Mutating a nanobody against a BrnT family toxin

The target was a bacterial BrnT family toxin, with this sequence: MDHRSDSTAFEWDEANRDKNRTKHDVTDSESEQVFFNRPFVTDADEQHSENEVGYYALGRTNTGRRLFISYTIRGETVRVISARGMTSPERKEYEHATAEALETDSEV

The starting nanobody, numbered sequentially along its chain, was: QVQLVETGGGLVQPGGSLRLSCTASGFTFSRYAMNWVRQAPGKGLEWLSSIGVVPGIKTYADSVKGRFTISRDNAKNTLYLQMNSLQPDDTAVYFCAREIPYSVRGDFDYWGQGTQVTVSS

Nothing here was measured at the bench, and every structure and outcome is a computed prediction.

Trial 1 placed two tyrosines in the binder's CDR3 loop, Ser103Tyr and Arg105Tyr. The variant came out far behind its parent, the best design so far, in the prediction. Both original residues had grazed target Arg38 and Asp105, and the serine also lay near Pro39 and Ala101. With the tyrosines, the nanobody could not be placed reliably. The rings may have been too bulky, though either mutation could have been responsible.

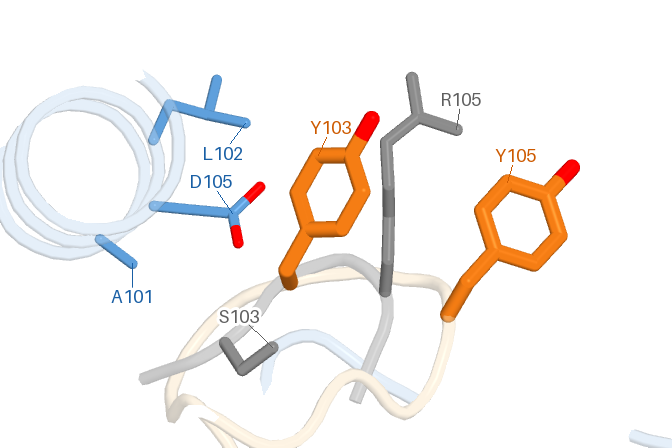
Ser103Tyr and Arg105Tyr are shown with old side chains in gray, new ones in orange, and target Ala101, Leu102 and Asp105 in blue. The close-ups each come from a single predicted structure, whose polar contacts are dashed; the text goes by what most predictions agree on, which may be fewer bonds.

Trial 2 combined Gly56Ser in CDR2 with Arg105Pro in CDR3, and it too finished far behind in the prediction. Binder Gly56 had brushed target Ala9 and Glu76, while Arg105 had only skimmed the target. No dependable complex emerged. Replacing glycine and introducing proline both restrict the backbone, so altered loop shapes were a possible cause.

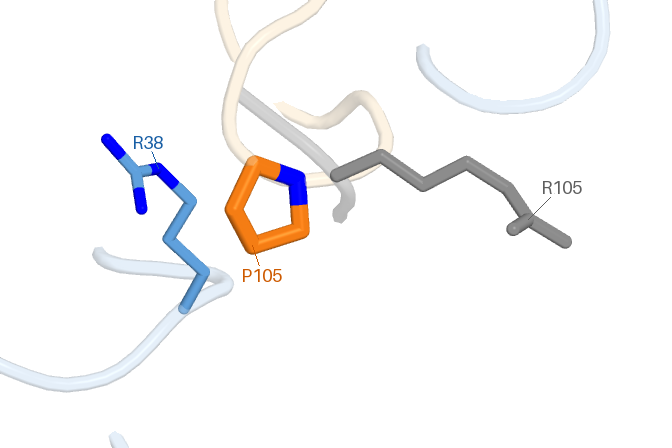
Arg105Pro is shown near target Arg38, with the variant overlaid on the parent's pose.

Trial 3 made Gly56Ala alone, which the prediction put behind the parent. Only a methyl group was added near target Ala9 and Glu76, yet the binding arrangement became uncertain. The glycine's faint contacts did not explain this, although its flexibility may have helped in this particular parent.

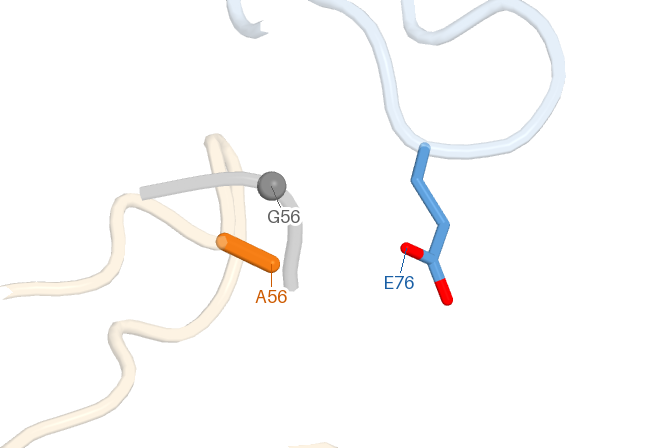
Gly56Ala is shown near target Glu76, with the variant superimposed on the parent.

Trial 4, Lys58Arg in CDR2, came out about level with the parent. The lysine had made glancing contact with target Phe36, whereas the arginine formed a salt bridge with target Glu76. An exposed charge pair must compete with water, which may be why it brought no clear predicted gain. The mutation was not kept.

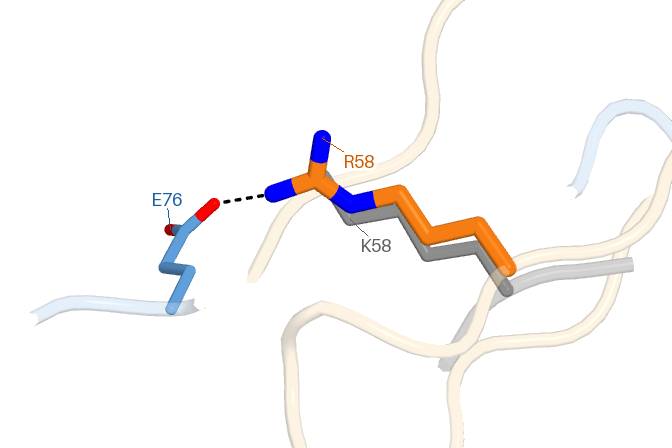
Lys58Arg is shown with target Glu76.

Trial 5 swapped two CDR3 side chains through Tyr102Val and Val104Tyr, and fell behind in the prediction. Binder Tyr102 had rested against target Val41 and Ala97, and binder Val104 against target Pro39 and Leu102. After the swap, no placement was trustworthy. The loop's composition was unchanged, which suggested that it mattered where the large and small side chains sat on this nonpolar surface.

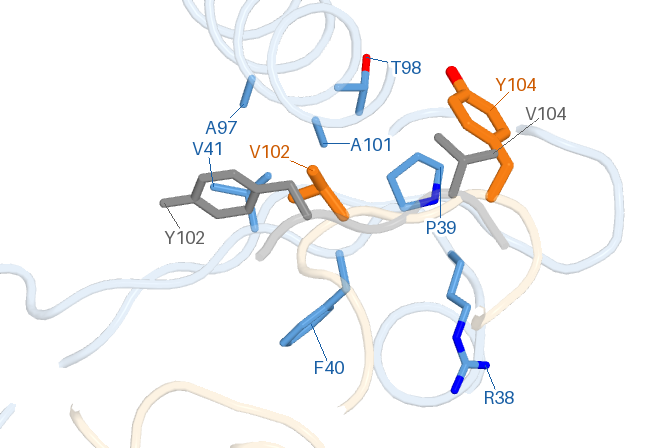
Tyr102Val and Val104Tyr are shown with target Arg38 through Val41, Ala97, Thr98 and Ala101.

Trial 6 changed adjacent CDR2 residues with Val53Gln and Val54Tyr. The prediction left this pair far behind. Binder Val53 had lightly touched target Phe40 and Thr42, and Val54 had nestled against target Phe35 and Tyr71. The variant found no convincing fit. Compact hydrocarbon side chains may have suited this aromatic patch better than a polar amide or a large phenol.

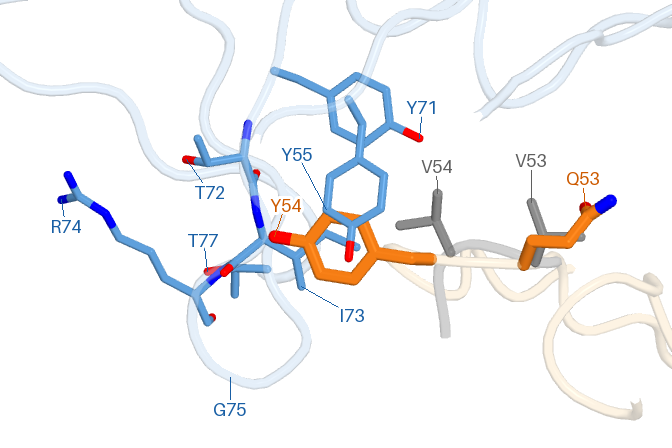
Val53Gln and Val54Tyr, overlaid on the parent's pose, are shown with target residues including Tyr55, Tyr71 and Ile73.

Trial 7 introduced Gly106Asp in CDR3 and came out far behind. The glycine had sat just within reach of target Arg38. An aspartate might have been expected to pair with that arginine, but the modelled complex became unreliable. Perhaps the loop needed glycine's backbone freedom, or another acid was unwelcome beside binder Asp107, which already lay close to target Asp105.

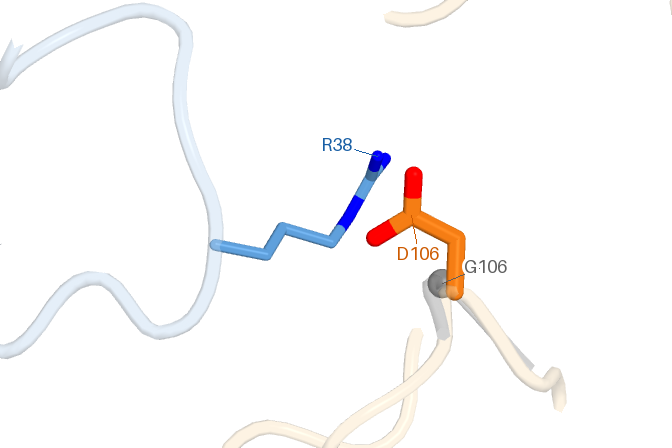
Gly106Asp is shown with target Arg38 after superposition on the parent.

Trial 8 paired Gly56Ile in CDR2 with Asp107Ser in CDR3, and the result was far behind the parent in the prediction. Serine removed the negative charge near target Asp105, in principle a relief, while isoleucine put a branched side chain near target Ala9 and Glu76. Crowding at position 56 may have outweighed any benefit, but the binder's position was uncertain and the two effects could not be separated.

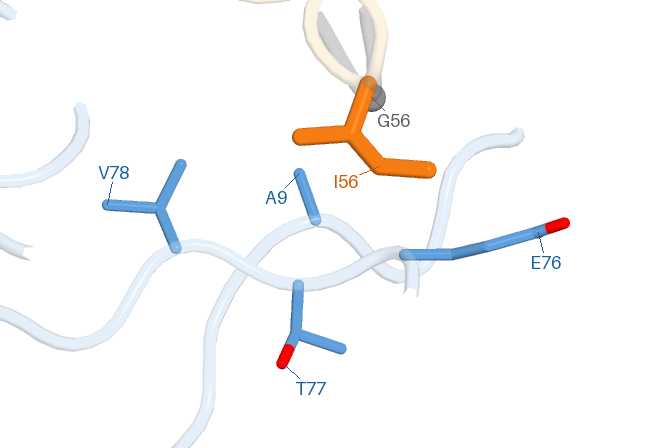
Gly56Ile is shown with target Ala9, Glu76, Thr77 and Val78.

In trial 9, Val54Leu in CDR2 and Tyr102Met in CDR3 together came out behind. The valine had lain against target Phe35 and Tyr71, and the tyrosine against target Val41 and Ala97. Both replacements were hydrophobic, yet no reliable contacts could be assigned to them. Shape, as well as nonpolar character, probably mattered at one or both sites.

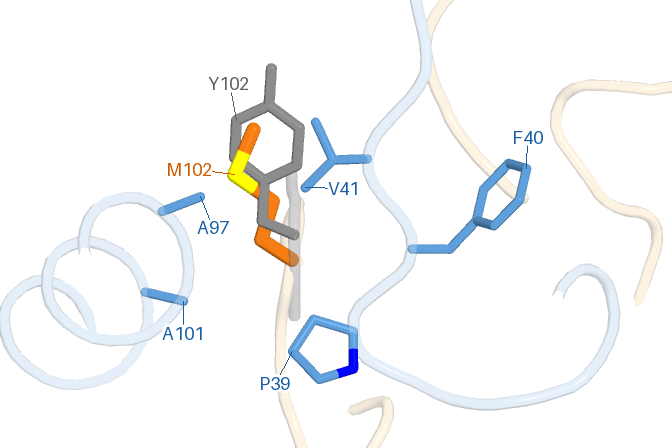
Tyr102Met is shown with target Pro39, Phe40, Val41, Ala97 and Ala101.

Trial 10 made Arg31Phe in CDR1 and Pro101Leu in CDR3, which landed far behind in the prediction. The arginine had made marginal contact with target Asp43, as had the proline with target Ala101, and the variant had no well-defined placement. Losing a positive charge near an acid may have hurt, but such slight contacts did not explain so large a setback. The starting design remained the parent.

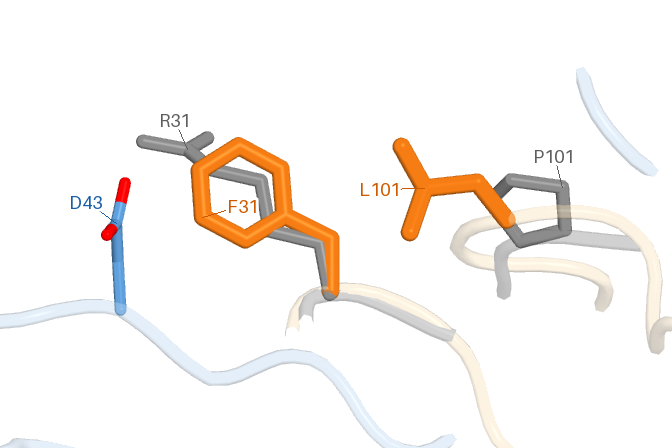
Arg31Phe and Pro101Leu are overlaid on the parent's pose, with target Asp43 drawn.

Trial 11 joined Gly52Gln in CDR2 with Val104Phe in CDR3. This variant came out ahead in the prediction. Glycine had made no consistent contact, whereas glutamine reached the ring of target Phe40. Phenylalanine retained the valine's contacts with target Pro39 and Leu102 and added Thr98. Both larger side chains appeared to extend the packing, although their separate contributions were unknown. Both were carried forward in the new parent.

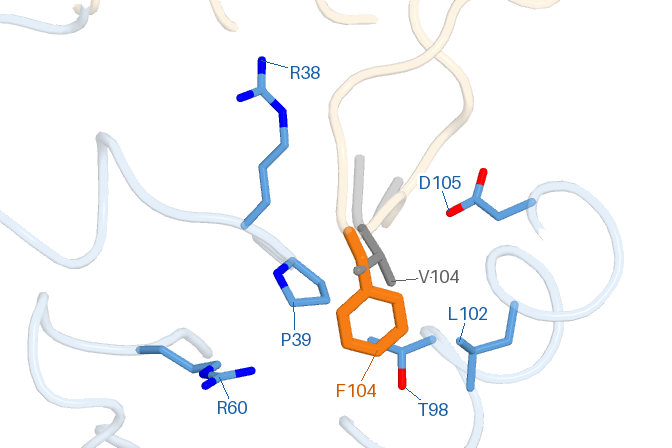
Val104Phe is shown with target residues including Pro39, Thr98, Leu102 and Asp105.

Trial 12 brought Glu99Gln and Gly106Gln into CDR3, and the prediction placed it behind the new parent. Binder Glu99 had formed a salt bridge with target Arg38, which neutral Gln99 only grazed. Gln106 leaned against that arginine more fully than glycine had. Elsewhere, binder Val54 gained contact with target Val78, and binder Ile100 lost contact with target Thr104. The added packing plausibly failed to repay the lost charge pair, though losing the glycine may also have had a cost.

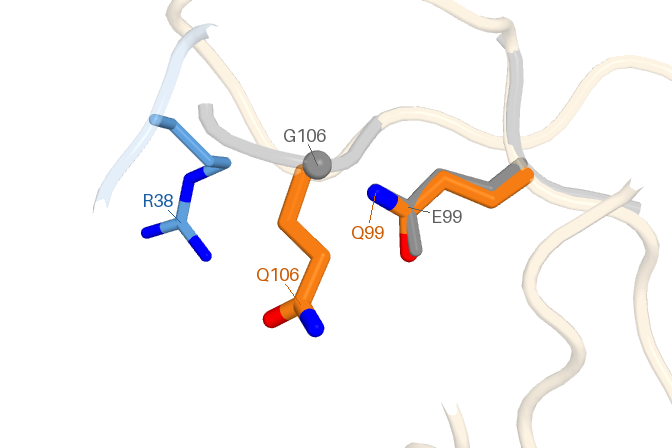
Glu99Gln and Gly106Gln are shown with target Arg38.

Trial 13, Gly56Ser in CDR2 with Ser103Ala in CDR3, ended far behind in the prediction. Both original residues had touched the target only lightly, Gly56 near Ala9 and Glu76, and Ser103 near Arg38, Pro39, Ala101 and Asp105. Small as the changes were, the nanobody no longer docked convincingly. A hydroxyl may have been missed at 103 or poorly accommodated at 56, but the contacts did not settle the matter.

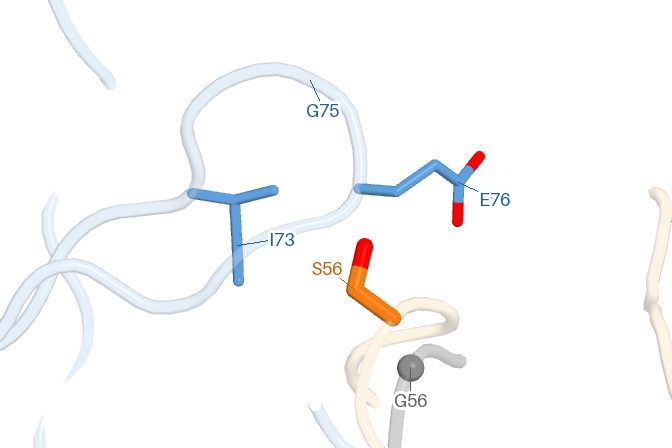
Gly56Ser is shown with target Ile73, Gly75 and Glu76.

Trial 14 combined Thr59Asn in CDR2 with Tyr102Phe in CDR3 and came out behind. Threonine had pressed against target Phe36, which asparagine scarcely reached. Phenylalanine kept the tyrosine's contacts with target Val41 and Ala97 and added Thr98. The visible loss was thus at 59, where threonine's methyl group probably suited an aromatic neighbor better than an amide did. A role for the tyrosine hydroxyl could not be excluded.

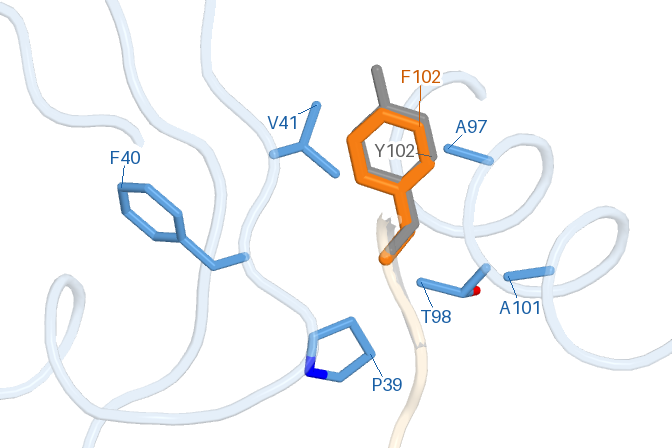
Tyr102Phe is shown with target residues including Val41, Ala97 and Thr98.

Trial 15 made the single CDR3 mutation Pro101Arg, which moved ahead in the prediction. Like the proline, the arginine merely brushed target Ala101, so its own contacts did not explain the gain. Over in CDR2, binder Val54 gained packing against target Phe40. Releasing proline's constraint may have let the binder settle differently, or a positive charge may have suited this acidic target. Arg101 became part of the parent.

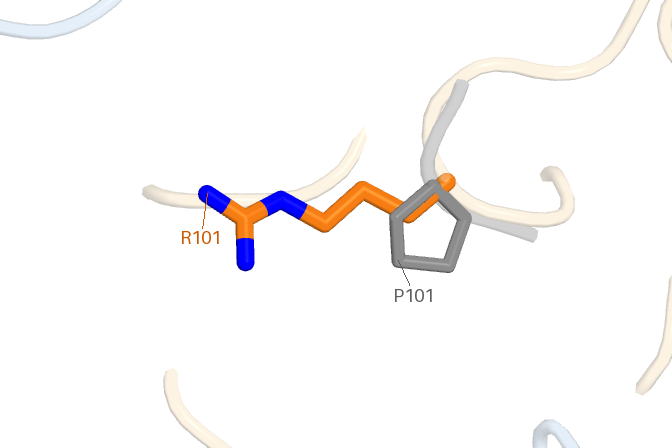
Pro101Arg is shown with no target residue near enough to draw.

Trial 16 paired Gly56Ala in CDR2 with Phe108Met in CDR3. The pair came out ahead in the prediction, and both were kept. Alanine preserved the light contacts with target Ala9 and Glu76 and also grazed Thr77 and Val78. Neither side chain at 108 engaged the target consistently. Because Gly56Ala alone had fallen behind in trial 3, either its effect depended on the other mutations or Met108 helped indirectly, perhaps by reshaping the base of CDR3.

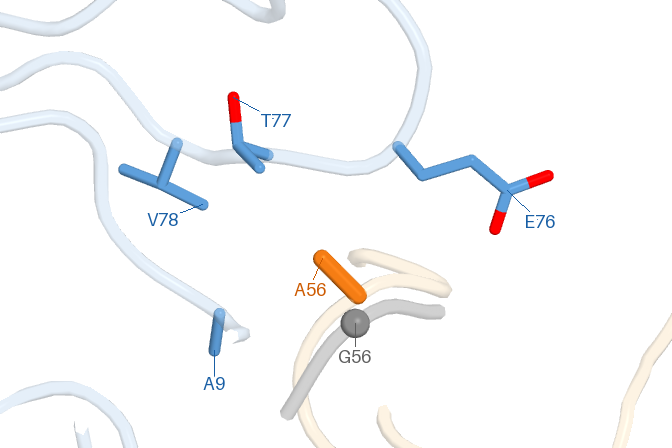
Gly56Ala is shown with target Ala9, Glu76, Thr77 and Val78.

The best design overall carried Gly52Gln, Gly56Ala, Pro101Arg, Val104Phe and Phe108Met. It came out far ahead of the start in the prediction, with an interface modelled at moderate confidence.

Its sequence was: QVQLVETGGGLVQPGGSLRLSCTASGFTFSRYAMNWVRQAPGKGLEWLSSIQVVPAIKTYADSVKGRFTISRDNAKNTLYLQMNSLQPDDTAVYFCAREIRYSFRGDMDYWGQGTQVTVSS

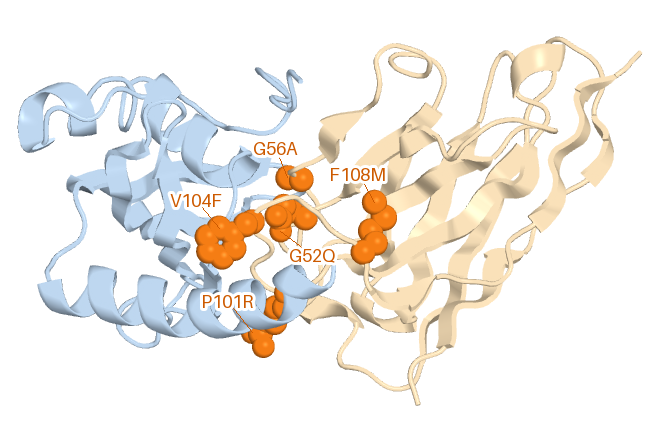
The whole final complex is shown with the target in pale blue, the binder in pale orange, and side chains that differ from the start as orange spheres.

Against this target, the predictions favored a CDR2 that covered exposed aromatic rings, mostly with modestly sized side chains. Binder Gln52, Val53 and Val54 gathered on target Phe40, with Val54 also meeting Tyr71. Binder Ile57 covered target Phe10, Phe35 and Phe36, and binder Thr59 added to the packing on Phe36.

In CDR3, they favored aromatic rings on the nonpolar surface, with binder Tyr102 against target Val41, Ala97 and Thr98, and binder Phe104 against target Pro39, Thr98 and Leu102. An acid at binder position 99 paired with target Arg38. Target Asp105 was met by packing from binder Ile100, a hydrogen bond from Ser103 and a backbone hydrogen bond with Phe104, although the like charge of binder Asp107 remained nearby. Arginine was preferred to proline at binder position 101, the only gain traced to a single mutation.

The predictions argued against aspartate at binder position 106. More tentatively, since the mutations came in pairs, they disfavored neutralizing Glu99, enlarging Val53 or Val54, going beyond alanine at 56, and replacing Thr59, Tyr102, Ser103 or Arg105. On the whole, they favored extending the packing around target Pro39, Phe40 and Thr98 while keeping the salt bridge to Arg38.